How a two-helix minibinder meets bacterial xanthine-guanine phosphoribosyltransferase

Our target today is xanthine-guanine phosphoribosyltransferase from bacteria, and the binder is a 63-residue minibinder.

Target sequence: MSDTDFSTHERFFVSWEELHRDTRKLAKRLLPAEQWQGAIAITRGGLIPAAIIARELNIRLIDTICIKTYDYQERGDSKIIKQCDTDGTRMLLIDDLVDTGKTARAVKSIVPNARFVTVYAKPEGRREVDDFIKEVPQDTWINFPWDMELNYSSPLVDRED

Starting binder sequence: YYDYDEDEYYRDFEEFLDELIDMIYEKLLNNDNLTDEEYEAYFEEYMFLFLAQYFYYMDYYYQ

Computed backbone of the complex, before any changes:
Amino acid sequence: MSDTDFSTHERFFVSWEELHRDTRKLAKRLLPAEQWQGAIAITRGGLIPAAIIARELNIRLIDTICIKTYDYQERGDSKIIKQCDTDGTRMLLIDDLVDTGKTARAVKSIVPNARFVTVYAKPEGRREVDDFIKEVPQDTWINFPWDMELNYSSPLVDRED
Amino acid sequence: YYDYDEDEYYRDFEEFLDELIDMIYEKLLNNDNLTDEEYEAYFEEYMFLFLAQYFYYMDYYYQ
Repeated sequence: MSDTDFSTHERFFVSWEELHRDTRKLAKRLLPAEQWQGAIAITRGGLIPAAIIARELNIRLIDTICIKTYDYQERGDSKIIKQCDTDGTRMLLIDDLVDTGKTARAVKSIVPNARFVTVYAKPEGRREVDDFIKEVPQDTWINFPWDMELNYSSPLVDRED
Repeated sequence: YYDYDEDEYYRDFEEFLDELIDMIYEKLLNNDNLTDEEYEAYFEEYMFLFLAQYFYYMDYYYQ
């Protein structure tokens, strides 16, 4: 009887306070602010980090790129739903996490001159990001503060199949 | 004595987030050149920020 669940993936819960603290540290590494004309958030996870960084650096030009990955189709297919009118020159490209790097590669083809930063990075995607504050193990469940609701019930939906 | 920076920071961030939400809302209002998918993306961005602001307020208020 060796059925132990000790191999359950670690969960990394990010509080609002921790998110702000880590993201403000990232913003400090992006000084001087005058080098940036704008910021691009990869939606949706990048929106709050981008707002924090833009506020810290007094960046007033903020745009978004919306990309969708289809899990039930050919693997690796990503679709750009909304993009922006820049090649990324003097722009920050911001996401909350780089996981496998697939999203990063897709968006960087659209804005190749942007500097790409995330708050957290996993090993498989780390080489696709120019800077980040904290690396977490690849198999970590990261719960951002906007992901957690008081009545989280996702397991019921995925219980059987 | 204690620096007020943390409370002032969160208040300033909330005001900045309101401006971002307004900016996205304006894109929804001026949607003549948007495809249906682009409109839905902006709507999801708006709703995400609105709900994130709500959760931020609840967390800050109740600690």

Everything I show you, structures and binding outcomes alike, was estimated by computation from predicted interfaces, and none of it has been measured.

The first candidate carries one substitution, E38→K, on the binder's second helix. For binding to the target, E38→K is predicted to be strongly detrimental. In the starting design, E38 only grazes the target's I81 and K82. With lysine there, the model no longer settles on a trustworthy arrangement of the two proteins. A likely reason is charge: the acid suits a neighborhood containing the target's K82, whereas a lysine would repel it. The starting design stays as the reference.

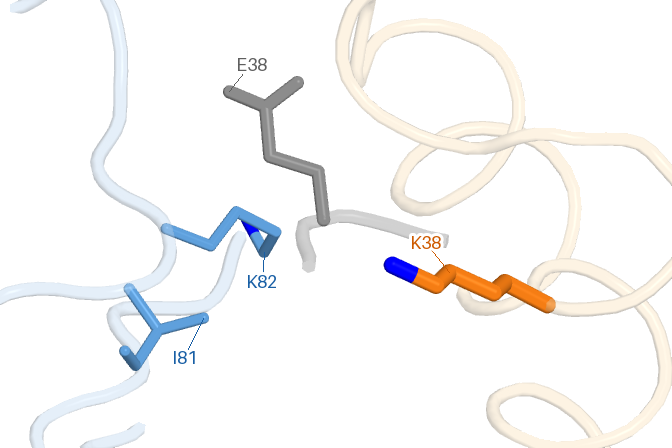
E38→K on the binder, with the old side chain in gray, the new one in orange, and the target's I81 and K82 in blue. Dashes in these pictures mark polar contacts in a single prediction; the text follows the consensus of the predictions, so the two can differ.

Next come two substitutions together on the first helix, F16→M and L20→G. In simulations of the complex with the target, this double variant is predicted to bind far less favorably than the reference. Before the change, F16 lies against the target's A51, A54, R55 and I62, and L20 also presses on I62. Afterward, neither position has a reliable placement. Glycine has no side chain to cover a nonpolar residue such as I62, which may be part of the trouble, but the pair was tried as a unit and we cannot divide the blame. The reference is unchanged.

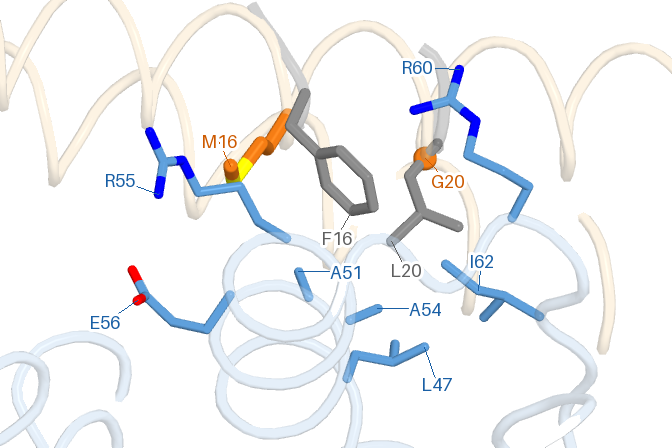
F16→M and L20→G on the binder, with the target's L47, A51, A54, R55, E56, R60 and I62.

The third candidate has a single substitution on helix two, Y56→F. Engagement of the target by this variant is predicted to intensify. Y56 stacks against the target's W16, and F56 does the same. What disappears is a hydroxyl group that had no hydrogen bond to the target, so the gain may come from a less polar ring beside tryptophan. Elsewhere, the binder's F13 picks up packing against the target's R55. This candidate becomes the reference, so F56 is carried forward.

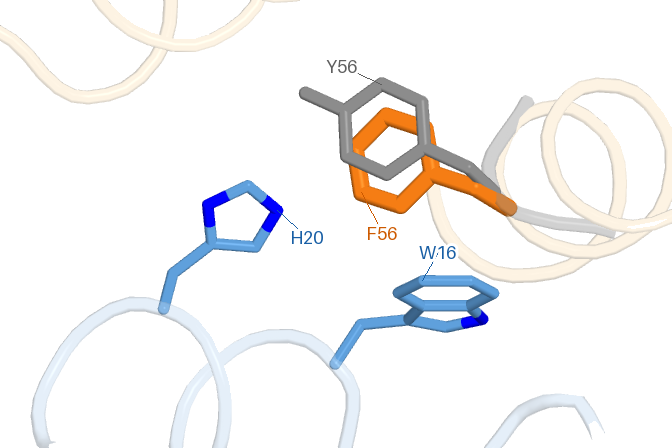
Y56→F on the binder, with the target's W16 and H20.

Now two substitutions on helix two, E44→N and F56→A. For binding to the target, the pair is predicted to be strongly detrimental. In the reference, E44 forms a salt bridge with the target's K68, and F56 covers W16. The replacements give up the negative charge at one site and the aromatic ring at the other, and the model loses confidence in the whole arrangement. Either loss could plausibly hurt; this candidate doesn't tell us which matters more. We keep the reference.

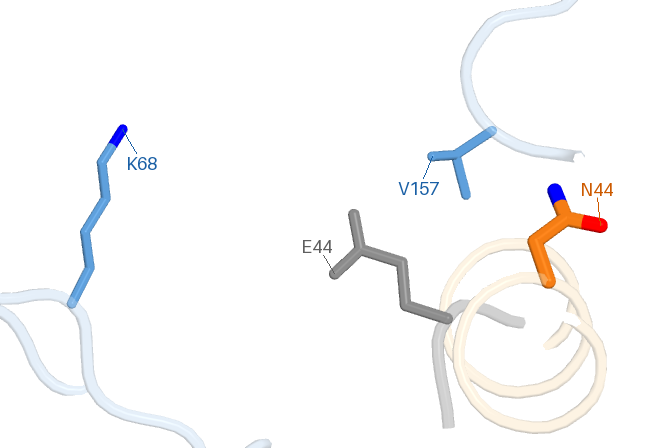
E44→N and F56→A on the binder, with the target's K68 and V157.

Back to helix one, with Y9→H and F13→E together. In simulations of the complex with the target, this variant is predicted to bind far less favorably than the reference. Y9 had a hydrogen bond to the target's H20 and packed on H20, R24 and R55. F13 rested on H20, A51, I52 and R55. No dependable pose survives the change. Placing a charged glutamate where a phenylalanine met A51 and I52 is a reasonable suspect, though histidine at position 9 could contribute too. The reference stands.

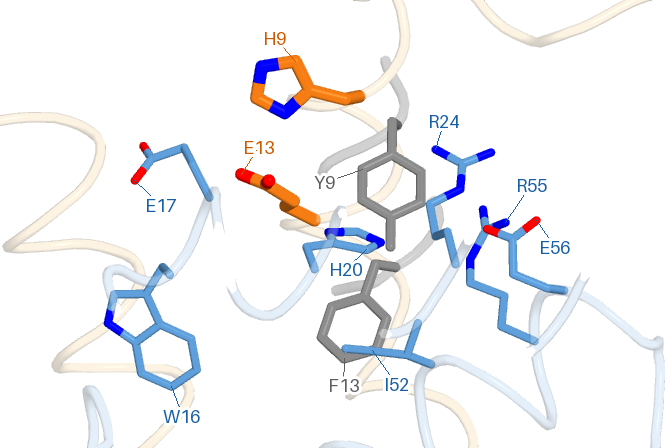
Y9→H and F13→E on the binder, with the target's W16, E17, H20, R24, I52, R55 and E56.

The next candidate changes Y60→H, near the end of helix two. Engagement of the target by this variant is predicted to wane sharply. That is puzzling, because position 60 has no lasting contact with the target before or after. The modelled pose does shift, and F13 loses its packing on the target's R55. But the shift also relieves a close approach between two acids, the binder's E6 and the target's E17. The contacts simply don't account for so large a drop. The reference holds.

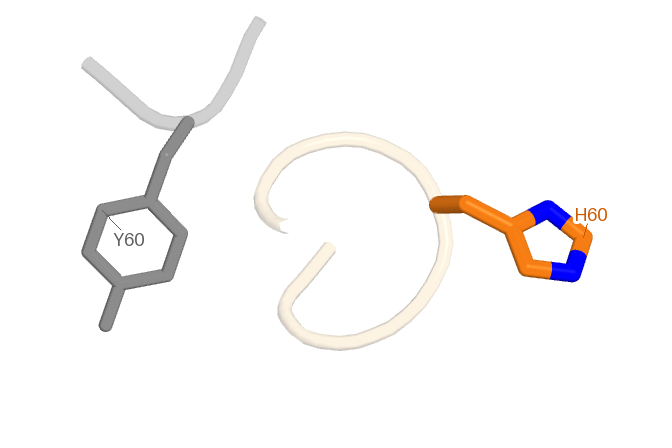
Y60→H on the binder, where no target residue is close enough to be drawn.

Two more substitutions on helix one: Y9→W and F16→A. For binding to the target, the combination is predicted to be beneficial. W9 gives up the hydrogen bond to H20 but still packs on H20, and now reaches W16 and E17 as well. A16 keeps its touch on A51 and R55 while letting go of A54 and I62. Around them, Y4 gains packing on H20 and R24, and D12 on R55, while Y10 loses H20 and F13 loses A51 and R55. Tryptophan's broad aromatic surface may help against W16 and H20, but the two changes arrived together, so the credit is shared. Both are carried forward in the new reference.

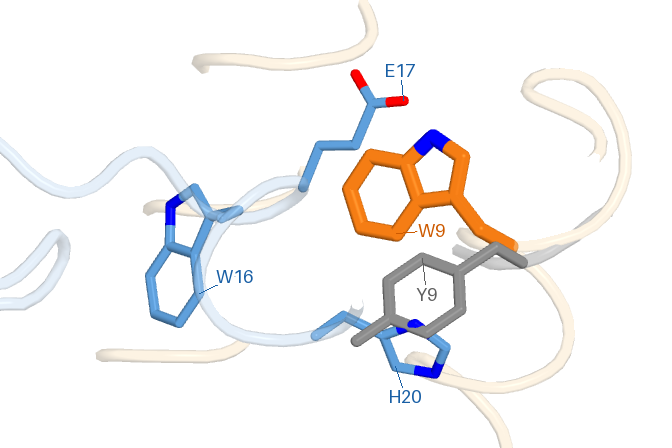
Y9→W on the binder, with the target's W16, E17 and H20.

Further along helix one, I24→Y. In simulations of the complex with the target, the variant is predicted to bind far less favorably than the reference. I24 scarcely meets the target's T64, whereas Y24 packs on L47. So there is a new contact, but at a price: M23 no longer packs on R60, K27 loses its salt bridge with D63, and Y42 loses its hydrogen bond to D63. The larger side chain may be disturbing its neighbors. The reference remains as it was.

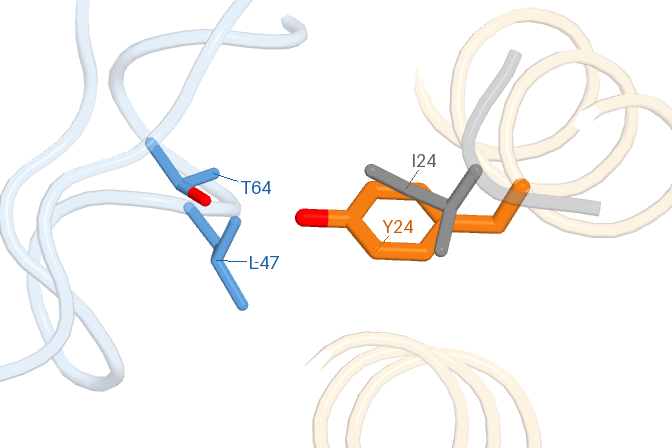
I24→Y on the binder, with the target's L47 and T64.

The following candidate pairs F55→R with Y60→H, both on helix two. Engagement of the target by this variant is predicted to intensify. The binder's F55 packed on the target's M148. The arginine that replaces it keeps that contact, and its side chain also hydrogen-bonds to the backbone of W146 and D147. That added polar bonding is a sensible explanation for the gain, which comes despite the loss of two other contacts: E15 packing on the target's own R55, and the K27 salt bridge with D63. H60 again touches nothing steadily. It looked very poor alone in an earlier reference, so its share here is unclear. Both substitutions go into the new reference.

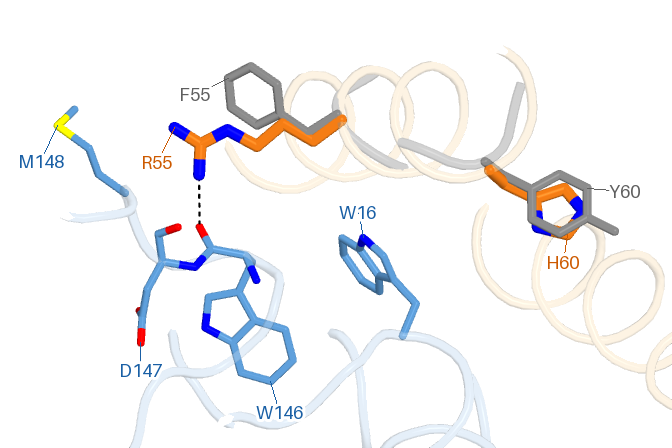
F55→R and Y60→H on the binder, with the target's W16, W146, D147 and M148.

At the very start of the chain, in a loop, we have Y1→D. For binding to the target, this substitution is predicted to be about neutral. Y1 hardly brushes the target's K28, while D1 forms a salt bridge with it. D3 joins in with a salt bridge to the same lysine, and Y4 hydrogen-bonds to the backbone of E17. The charges are well matched, yet the extra contacts bring no clear predicted benefit, and nothing in them says why. The reference is kept.

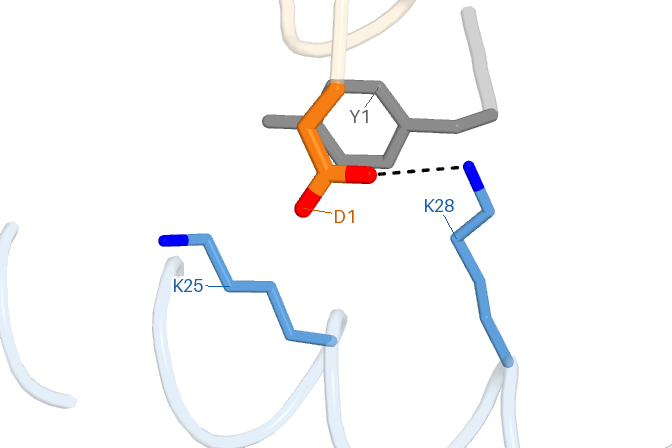
Y1→D on the binder, with the target's K25 and K28.

Position 20 returns, this time alone, as L20→R. In simulations of the complex with the target, the variant is predicted to bind far less favorably than the reference. L20 packs on the target's L47, A51 and I62. R20 retains A51 and I62 but drops L47, and L49 gains a contact with I48. A charged group among these nonpolar residues is probably a poor match, even with much of the packing still in place. L20 stays in the reference.

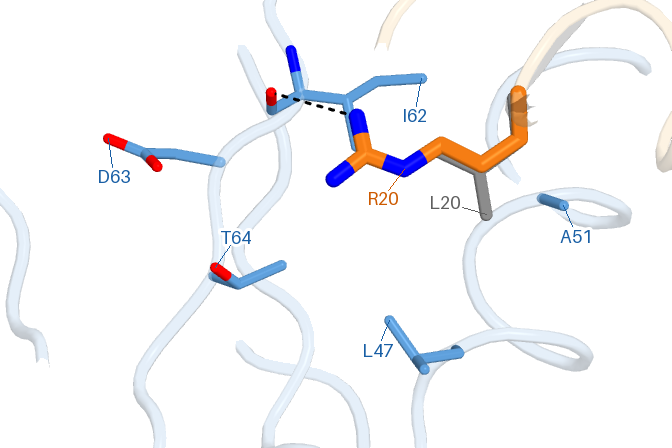
L20→R on the binder, with the target's L47, A51, I62, D63 and T64.

On helix two, E40→A. Engagement of the target by this variant is predicted to persist essentially unchanged. Neither the glutamate nor the alanine has a steady contact with the target, which fits the flat result. The reference keeps E40.

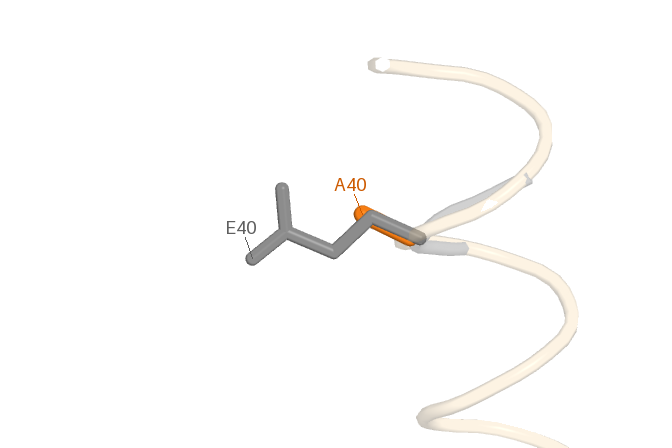
E40→A on the binder, where no target residue is close enough to be drawn.

On helix one, L17→Y. For binding to the target, this substitution is predicted to be strongly detrimental. L17 packs on the target's I48, and Y17 finds no steady partner at all. Tyrosine is larger and more polar than leucine, and it seems not to fit where leucine did. L17 remains.

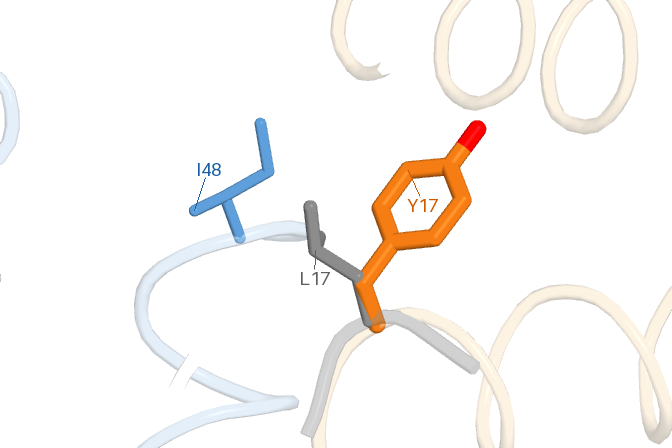
L17→Y on the binder, with the target's I48.

Near the end of helix two, D59→V. In simulations of the complex with the target, the variant is predicted to bind about as favorably as the reference. D59 both hydrogen-bonds to and packs on the target's W16. V59 keeps only the packing, while D12 gains a salt bridge with R24. Valine's nonpolar surface may suit tryptophan well enough to offset the lost hydrogen bond. The reference keeps D59.

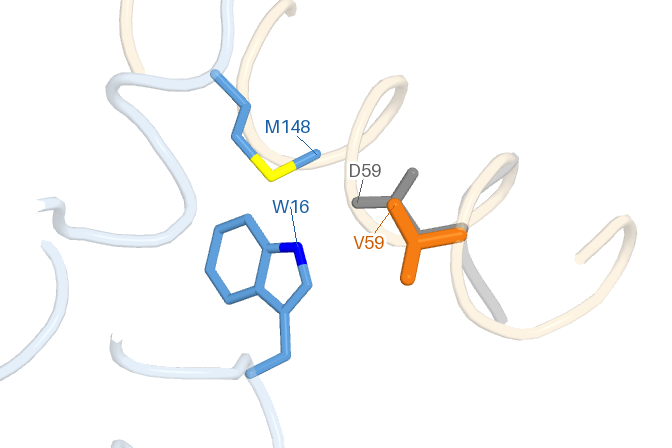
D59→V on the binder, with the target's W16 and M148.

We return to position 38 with a gentler change, E38→D. Engagement of the target by this variant is predicted to hold about steady. E38 packs on K82, and the shorter D38 just reaches it. K27, meanwhile, gains a hydrogen bond to the backbone of I62 and packing on D63. The negative charge near K82 is preserved, unlike with lysine, and that may be why this version is tolerated. The reference doesn't change.

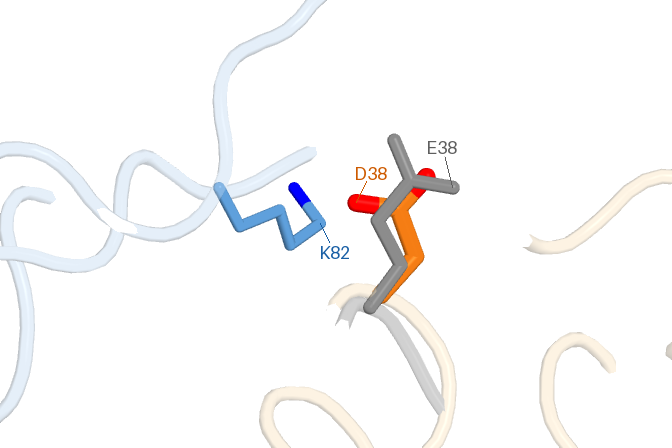
E38→D on the binder, with the target's K82.

And on the same helix, E44→D. For binding to the target, this substitution is predicted to be about neutral. In the current reference E44 has no steady contact, while D44 makes a salt bridge with the target's R44, and E15 packs on the target's R55. As at position 1, a new salt bridge brings no clear predicted gain. E44 stays.

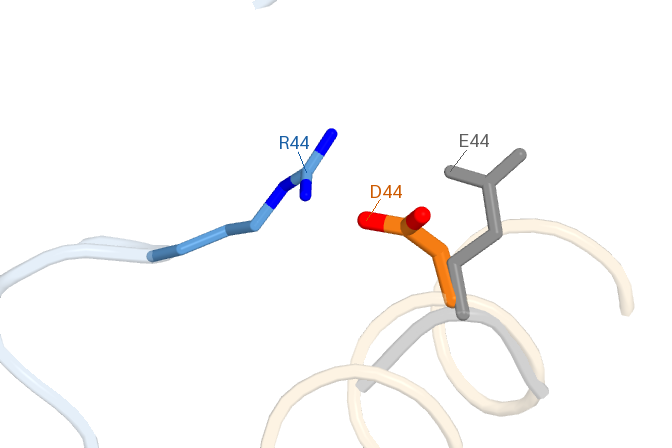
E44→D on the binder, with the target's R44.

So the best design overall is the reference set by F55→R with Y60→H. It differs from the start by Y9→W, F16→A, F55→R, Y56→F and Y60→H, and it is predicted to bind far better than the starting design.

Best binder sequence: YYDYDEDEWYRDFEEALDELIDMIYEKLLNNDNLTDEEYEAYFEEYMFLFLAQYRFYMDHYYQ

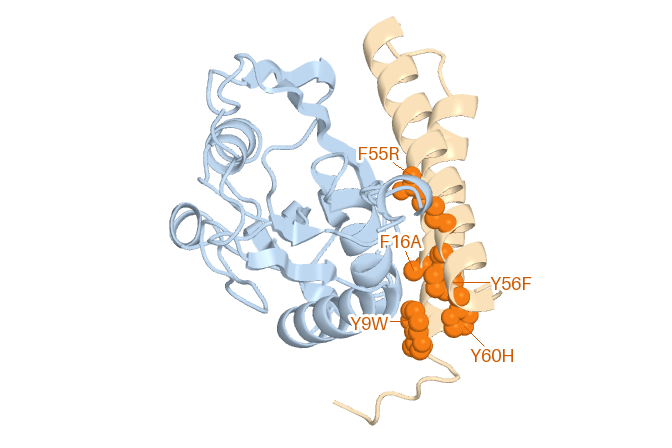
The whole final complex, target in pale blue and binder in pale orange, with the side chains that differ from the start shown as orange spheres.

What does this target want from a binder? On helix one, the predictions favor nonpolar side chains facing the target's I48, A51 and I62. Leucine at 17 and 20 is the best supported, since tyrosine at 17 and arginine at 20 each fared much worse alone. Phenylalanine at 13 and tryptophan at 9 look favorable beside W16 and H20, though both were tested only in pairs. Alanine is acceptable at 16 alongside W9, and a bulky tyrosine at 24 is best avoided.

On helix two, they favor an aromatic ring without a hydroxyl at 56, against W16; an acid at 38, near K82, and never a lysine; and, with some doubt because it came with H60, an arginine at 55 that can reach the backbone of W146 and D147. A41, Y42, E45, F48 and L49 also line the modelled interface, but they were never varied, so their importance is only suggested by their contacts. Positions 1, 40, 44 and 59 tolerated the single changes tried. Position 60 calls for caution: its effect seems to depend on the rest of the design, and the contacts don't tell us how.